# An antibody interface on a four-helix bundle

The binder covers two helical stretches of a four-helix bundle protein from Bacillales, together with the short loop that joins them. This surface mixes exposed leucines and isoleucines with acidic and basic side chains. The binder is an antibody Fv with a heavy chain (HC) and a light chain (LC), each numbered sequentially rather than by an antibody scheme.

Target sequence: MNFKHGISQYRINHARDYAKYILESVAKVELLFHLSQEGHIDEVKADNGIKSITKEIERSTKELLGYLELRDDMR

Starting design: VH: EVKLVESGGGLVQPGGSLSLSCAASGFTSSISETTWVRQPPGKALEWLALIFIVDNDETTEYSASVKGRFTISRDNSQSILYLQMNALRAEDSATYYCTRKLVTPTPKEYWGQGTTLTVSS VL: DIQMTQSPASLSVSVGETVTITCRATKNVNNYLAWYQQKQGRSPQLLVYAASNLADGVPSRFSGSGSGTQFSLRINSLQSEDFGNYYCQHYFSGPYTFGGGTKLEIK

Modelled complex:
């Protein structure tokens, strides 16, 4: 089967790896939230950690989409 | 078994430099906070600095007493943390502890046994 | 910076007694306050976090209370293993300063 967008098992596998990483990152956000509520870490530290993880999710999402999208110079 | 071990203490002349190490084993979290604390003989605990690690990102904070003279760093694996100490003074003589809090569903705080620095001419 | 004033500086008491150690912050730290125990020649160990939560393995004879700027550690029915030094520490905002300590001695 020939796909117009250049999709392949190699690219699907990389996209899947980023999706797993994004899911793990969301779990870390939940952990920081709960530990802050329980008083183990202060709210500012938790917020800064969540902001850092959110930037990583954004970057990982761009990588994921890059593996599923066709670029004109990547055919 | 989770363990922290400080090392690198010793005798240094005033104005000298020394690097302390905090080696961690048995740690599995990608989010952690490591703190350096010192205690002069017979005196109170003094908070010095921390590094808060979230995967490959980090933030640091320093007390006013050491800011500009001391620097926290880590190796690539995050299993060893360092405290670089420059422009040492007699009042820096103390036992230095590293302590680490793992950000996990069951958070725990671990302390090393300490390493002793003496600044003397 | 937020300073912690701890009192008393020392106490001499008998096994079985109840003691209270206090800690005052120069600014509001909400409930971000910890208590540590340090026995002679040993590293500190966490007793209480978030002002009132006992750390794992800490006996129920220890209790913490307070919020804002005023905090207390209470030790009911003292045991021989409870003697040593006690420190409060806030972790509201850096620097995370310690109190000056309280030495608890056997009478």
């Amino acid at each position: 089967m020939n796909f117009k967008h250049g999709i392949s098992q190699y690219r699907i596998n990389h996209a899947r790896d980023y999706a797993k990483y994004i899911l793990e990152s969301v779990a870390k956000v939940e952990l920081l939230f709960h530990l802050s509520q329980e008083g183990h870490i202060d709210e500012v530290k938790a917020d800064n950690g969540i902001k850092s993880i959110t930037k990583e999710i954004e970057r990982s999402t761009k990588e994921l989409l890059g593996y599923l999208e066709l670029r004109d110079d990547m055919r | 078994e989770v363990k922290l071990v400080e090392s690198g203490g010793g005798l240094v002349q005033p104005g000298g430099s020394l690097s302390l190490s905090c080696a961690a084993s048995g740690f599995t979290s990608s989010i952690s906070e490591t703190t350096w604390v010192r205690q002069p003989p017979g005196k109170a605990l003094e908070w010095l600095a921390l590094i808060f690690i979230v995967d490959n990102d980090e933030t640091t904070e320093y007390s006013a007493s050491v800011k500009g003279r001391f620097t926290i760093s880590r190796d690539n694996s995050q299993s060893i943390l360092y405290l670089q100490m420059n422009a040492l003074r007699a009042e820096d003589s103390a036992t230095y502890y590293c302590t680490r809090k793992l950000v996990t569903p069951t958070p725990k705080e671990y302390w090393g046994q300490g390493t002793t620095l003496t600044v003397s001419s | 910076d937020i300073q912690m004033t701890q009192s008393p500086a020392s106490l001499s008491v008998s096994v079985g007694e109840t003691v209270t150690i206090t800690c005052r912050a120069t600014k509001n730290v909400n409930n971000y306050l910890a208590w540590y125990q340090q026995k002679q020649g040993r590293s500190p160990q966490l007793l209480v976090y978030a002002a009132s939560n006992l750390a794992d393995g800490v006996p129920s004879r220890f209790s913490g209370s307070g919020s804002g700027t005023q905090f207390s550690l209470r030790i009911n029915s003292l045991q021989s293993e409870d003697f040593g030094n006690y420190y409060c520490q806030h972790y509201f905002s850096g620097p995370y300063t310690f109190g000056g300590g309280t030495k608890l001695e056997i009478k």

All structures and outcomes are computed rather than measured, so the effects on binding are predictions that no experiment has tested. Each design is made from, and compared with, the best one so far, called the reference.

## The region around target K45 and its flanks

The first design changes HC L to T at position 50 and F to W at position 52. HC L50 only grazes target K45, while F52 packs against it. The calculation disfavors the pair. No reliable binding pose emerges, so the cause is uncertain, although tryptophan may be too bulky here.

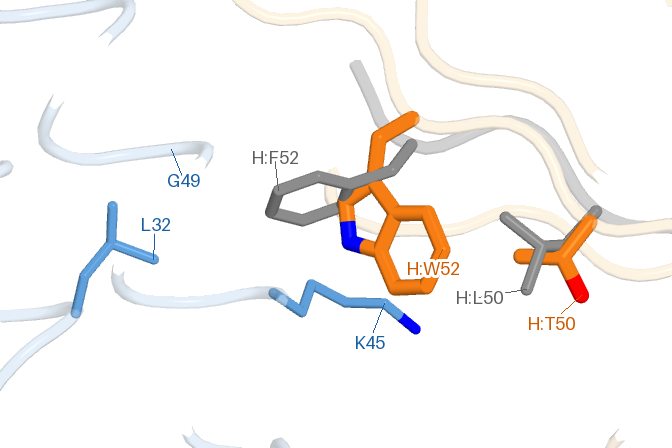
HC F to W at position 52 and L to T at position 50, overlaid on the reference pose near target L32, K45 and G49, with old side chains gray, new ones orange and target residues blue. Throughout, dashed lines are the polar contacts of just the one model drawn; the text goes by what most predictions agree on, which may be fewer bonds.

The next design combines HC L to Y at position 50 with LC N to K at position 53 and F to Y at position 92. The old residues lightly brush target K45, E38 and D42, respectively. This combination is favored and becomes the reference. HC Y50 packs on K45, and LC K53 hydrogen-bonds to the backbone of E38. LC Y92 remains marginal, and HC V103 loses its packing on target L31. An aromatic ring suits the long hydrocarbon stem of lysine, but no single mutation can be credited.

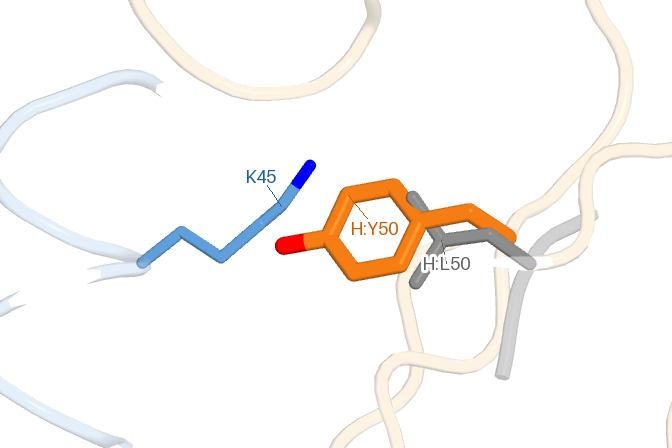
HC L to Y at position 50, with target K45.

HC E33 packs on target K45 and forms a salt bridge with it, while HC V103 rests on target L35. Changing E to F at position 33 and V to N at position 103 is strongly disfavored, and the model finds no dependable pose. Crowding by the ring, or a polar amide facing leucine, could be responsible.

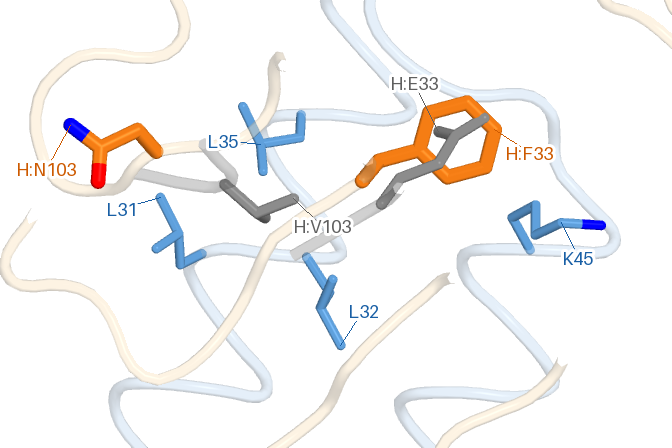
HC E to F at position 33 and V to N at position 103, with target L31, L32, L35 and K45.

Another design pairs HC V to A at position 103 with LC Y to K at position 92, replacing the contact with target L35 and a faint one with D42. The calculation is indifferent, and the reference stays. HC A103 only skims target L31 and L35, and LC K92 hardly reaches D42. LC K53 gains a salt bridge with target E38, which may offset the thinner packing.

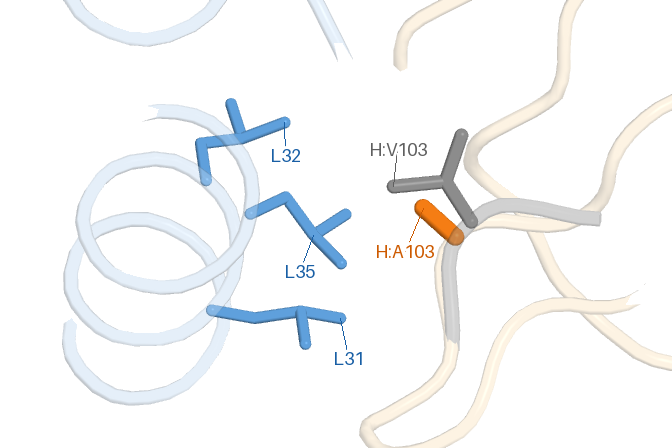
HC V to A at position 103, with target L31, L32 and L35.

Two reversions follow: HC Y to L at position 50 and LC K to N at position 53, the residues that pack on target K45 and bond to the E38 backbone. The result is disfavored. Both contacts fade, although HC V103 recovers its packing on target L31. At least one of HC Y50 and LC K53 therefore appears to contribute.

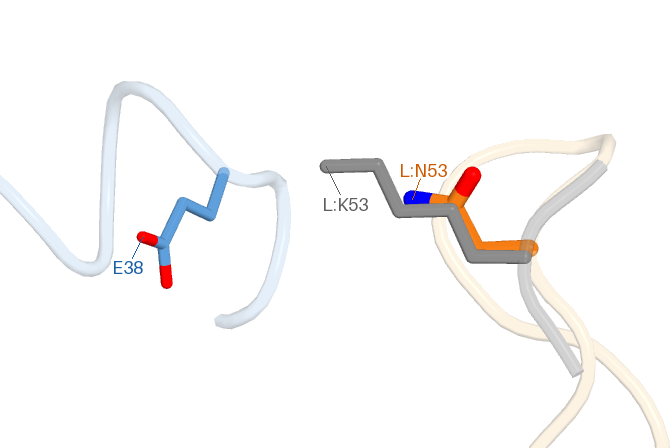
LC K to N at position 53, with target E38.

HC F to Y at position 52 adds a hydroxyl to a ring that packs on target K45. The calculation disfavors this design and cannot place it with confidence. With no contacts to explain the loss, the result speaks only for tyrosine in this sequence background.

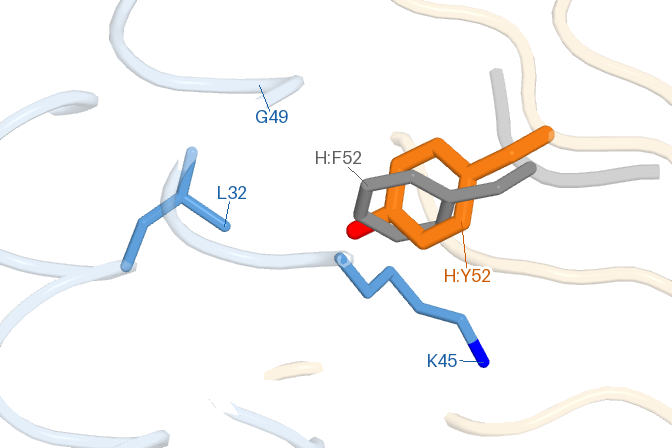
HC F to Y at position 52, overlaid on the reference pose near target L32, K45 and G49.

LC A50 lies against target G39, and LC Y96 hydrogen-bonds to target D42 and K45 while also packing on the latter. A design with A to D at position 50 and Y to N at position 96 is heavily disfavored. It has no trustworthy pose. Aspartate may fit poorly against the glycine of an already acidic loop, and asparagine may be too short to replace tyrosine.

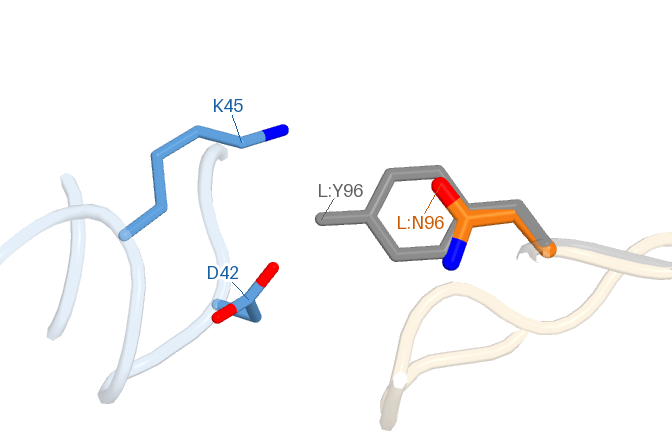
LC Y to N at position 96, overlaid on the reference pose near target D42 and K45.

HC E to Y at position 33, made alone, replaces the salt-bridge partner of target K45. It is disfavored, and the pose is again unresolved. Both aromatic residues tried here occur in disfavored designs, suggesting too little room for a ring.

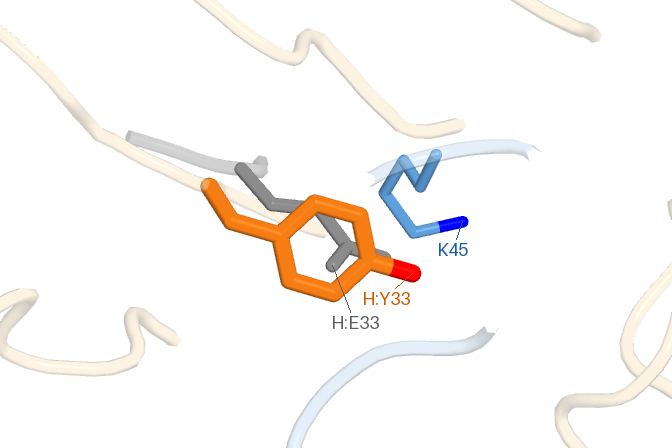
HC E to Y at position 33, with target K45.

## The hydrophobic patch and the helix faces

HC V to L at position 103 is combined with LC N to R at position 31. The valine packs on target L35, whereas the asparagine has no stable contact. The calculation favors this design, making it the reference. HC L103 reaches target I41 as well as L35, and LC R31 hydrogen-bonds to the backbone of target S36 and Q37. LC Y32 also gains packing and a hydrogen bond with target E43, and HC D55 now packs on target K28. Both longer side chains plausibly bridge gaps, though their contributions cannot be separated.

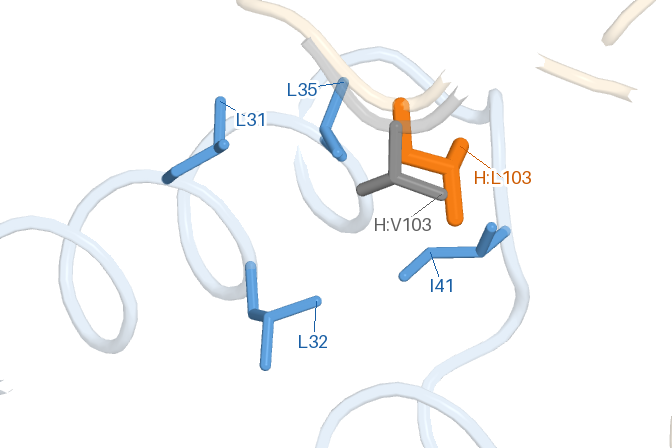
HC V to L at position 103, with target L31, L32, L35 and I41.

HC F to Y at position 52 returns, now with HC D to N at position 55. F52 packs on target K45, and D55 packs on and forms a salt bridge with target K28. Together the mutations are favored and are carried forward. HC Y52 keeps its packing and adds a hydrogen bond to the K45 backbone, N55 hydrogen-bonds to K28, and HC Y50 loses its packing on K45. Since tyrosine was disfavored earlier, its effect seems to depend on context, either N55 or the mutations adopted in between.

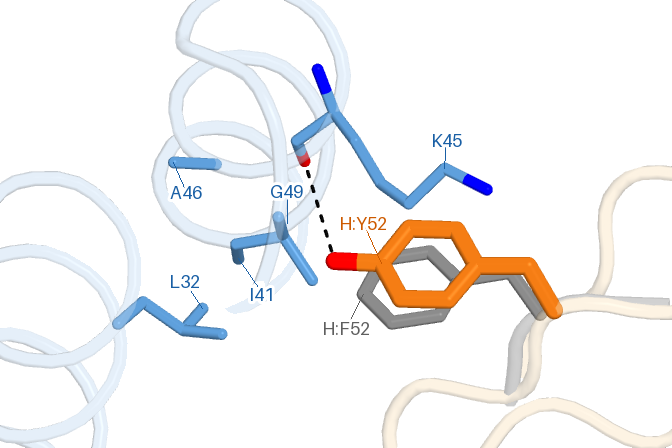
HC F to Y at position 52, with target L32, I41, K45, A46 and G49.

HC D57 hydrogen-bonds to target S52, and LC Y32 spreads across target G39, I41, D42 and E43, bonding to E43. Changing HC D to Q at position 57 and LC Y to N at position 32 is disfavored. HC Q57 barely meets target S52 and E56, and LC N32 retains only D42. LC R31 also loses its backbone bonds and a salt bridge with E43. New contacts from LC Y91 and Y96 apparently do not compensate. The ring may both cover the loop and support its arginine neighbor, though the HC mutation could share the cost.

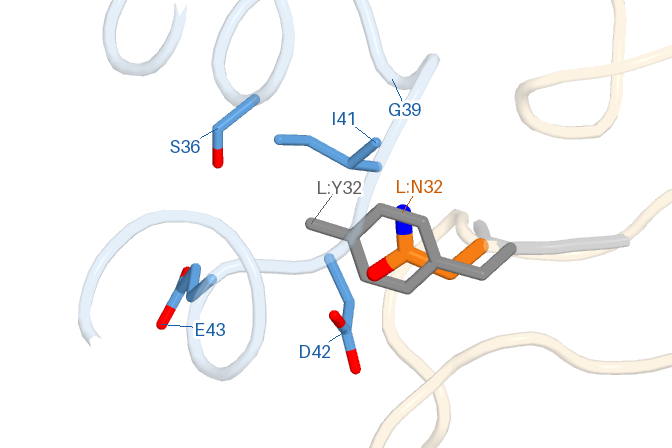
LC Y to N at position 32, with target S36, G39, I41, D42 and E43.

HC E to I at position 33 again replaces the salt bridge with target K45. This single mutation is favored by the calculation and enters the reference. HC I33 packs on K45, and HC Y50 regains its own packing there. The salt bridge is thus dispensable in the model. A compact hydrophobic residue probably fits the lysine stem where rings do not, and avoids the cost of stripping water from a carboxylate.

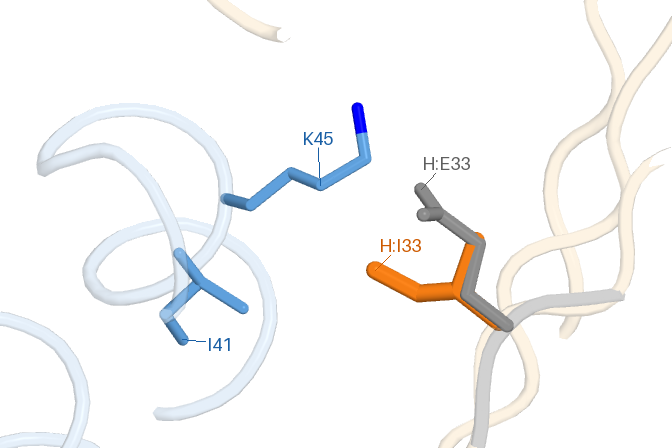
HC E to I at position 33, with target I41 and K45.

## The rim and the HC CDR2 loop

HC N56 makes only glancing contact with target E56. N to D at position 56 leaves the calculation essentially unchanged and is not retained. The aspartate has no persistent contact, so its charge probably lies too far out to matter.

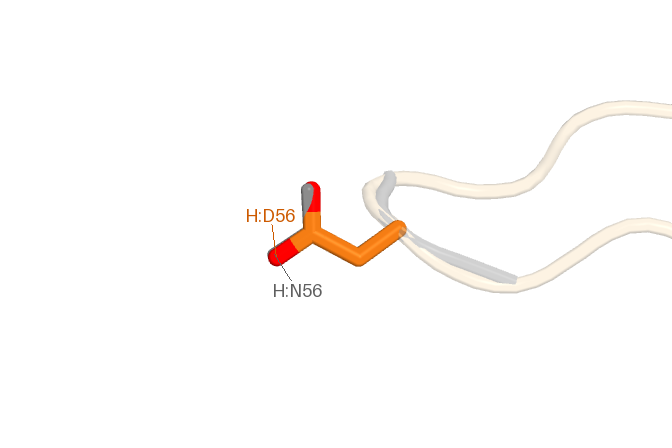
HC N to D at position 56, with no target residue close enough to be drawn.

LC Y to W at position 92 enlarges a ring that by now packs on target D42. The design is neither favored nor disfavored, and tyrosine stays. Tryptophan packs on the same residue, suggesting that its extra surface finds little to cover.

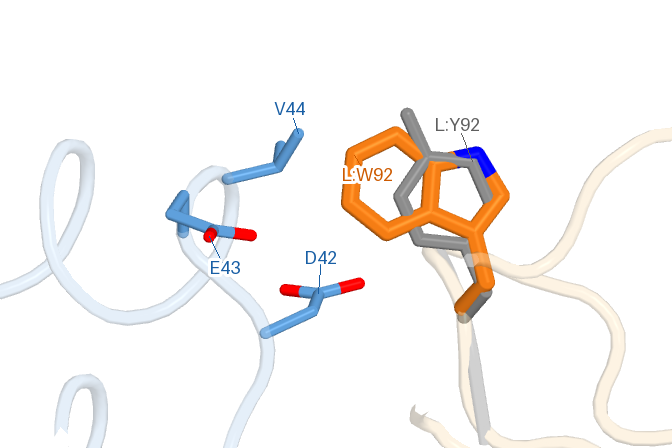
LC Y to W at position 92, with target D42, E43 and V44.

HC N to D at position 56, beside target E56, is next joined by HC K to L at position 101, where lysine hydrogen-bonds to the backbone of target H40. The calculation puts this design about level with the reference, which stands. HC D56 and L101 only brush E56 and H40, respectively. As the aspartate alone made little difference, the lysine's bond appears expendable.

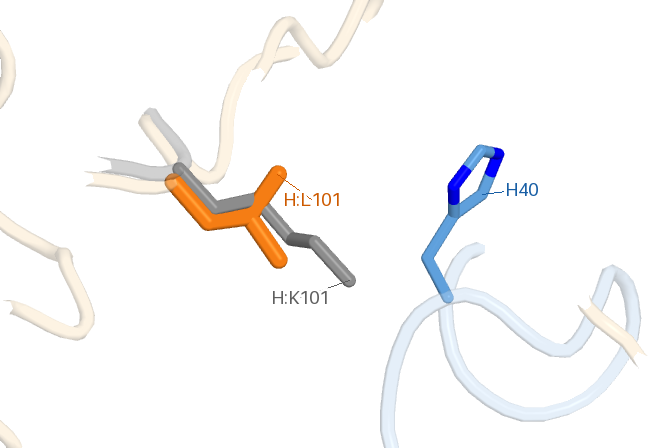
HC K to L at position 101, with target H40.

HC N55 hydrogen-bonds to target K28 and E56 and packs on the latter. N to I at position 55 makes no appreciable difference to the calculation and is set aside. Isoleucine keeps only the packing, but HC N56 gains a bond to E56. HC V54 and D57 now pack on target S52, and D57 no longer sits close to the like charge of E56. These adjustments may balance the lost bonds.

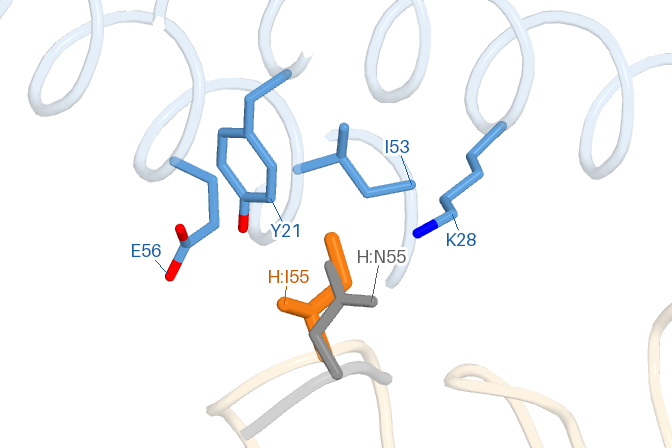
HC N to I at position 55, with target Y21, K28, I53 and E56.

HC Y52 packs on target K45 and G49 and bonds to the K45 backbone. Y to L at position 52 is strongly disfavored. Leucine keeps only the K45 packing. HC I31 also loses contact with target L32, HC V54 loses contact with G49, and HC Y50 loses a hydrogen bond to K45, although V54 and D57 gain packing on target S52. The flat ring probably seats the neighboring loops against the helix, where glycine leaves room for a close approach.

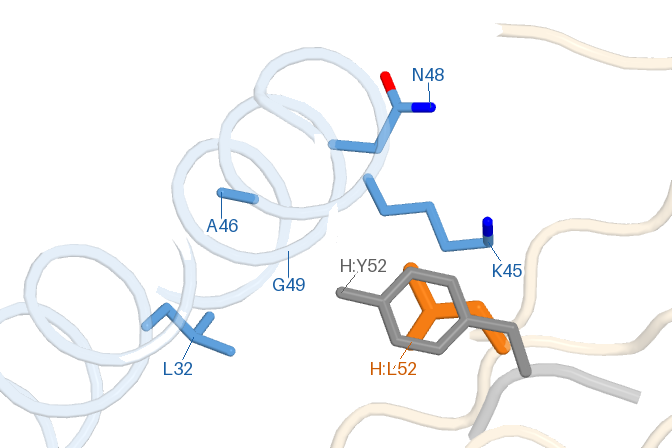
HC Y to L at position 52, with target L32, K45, A46, N48 and G49.

## What the target asks of a binder

The best design is the reference established by HC E to I at position 33. It also carries HC Y50, Y52, N55 and L103 and LC R31, K53 and Y92. The calculation favors it by a wide margin over the start, and its interface is predicted with confidence.

Final design: VH: EVKLVESGGGLVQPGGSLSLSCAASGFTSSISITTWVRQPPGKALEWLAYIYIVNNDETTEYSASVKGRFTISRDNSQSILYLQMNALRAEDSATYYCTRKLLTPTPKEYWGQGTTLTVSS VL: DIQMTQSPASLSVSVGETVTITCRATKNVNRYLAWYQQKQGRSPQLLVYAASKLADGVPSRFSGSGSGTQFSLRINSLQSEDFGNYYCQHYYSGPYTFGGGTKLEIK

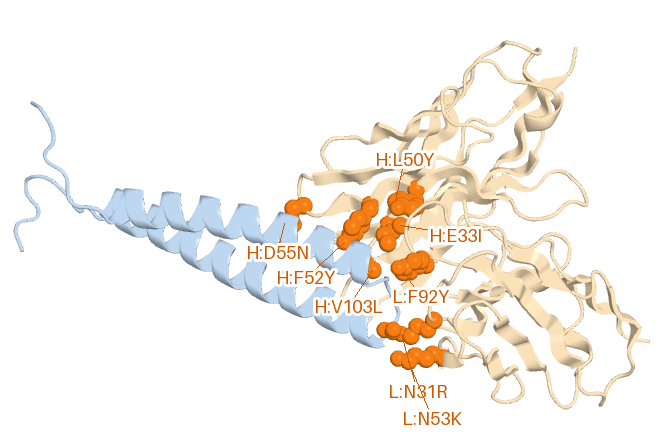
The final complex, with the target pale blue, the binder pale orange and side chains that differ from the start as orange spheres.

The predictions favor enclosing target K45, with a compact hydrophobic residue at HC 33 and tyrosines at HC 50, HC 52 and LC 96 supplying packing or hydrogen bonds. Target L31, L32, L35 and I41 are covered by nonpolar HC I31, L103, P105 and P107. Around the acidic loop, the favored designs keep LC Y32 and the small LC A50, and add long basic residues at LC 31 and 53 that reach the backbone and target E43 and E38. HC 55, 56 and 101 and LC 92 tolerate the substitutions tried in the later designs.

The predictions argue against aromatic rings at HC 33 and, most clearly, leucine in place of the ring at HC 52. Asparagine at LC 32, LC 96 or HC 103, aspartate at LC 50, and tryptophan at HC 52 also warrant caution, although each was tried only alongside another mutation.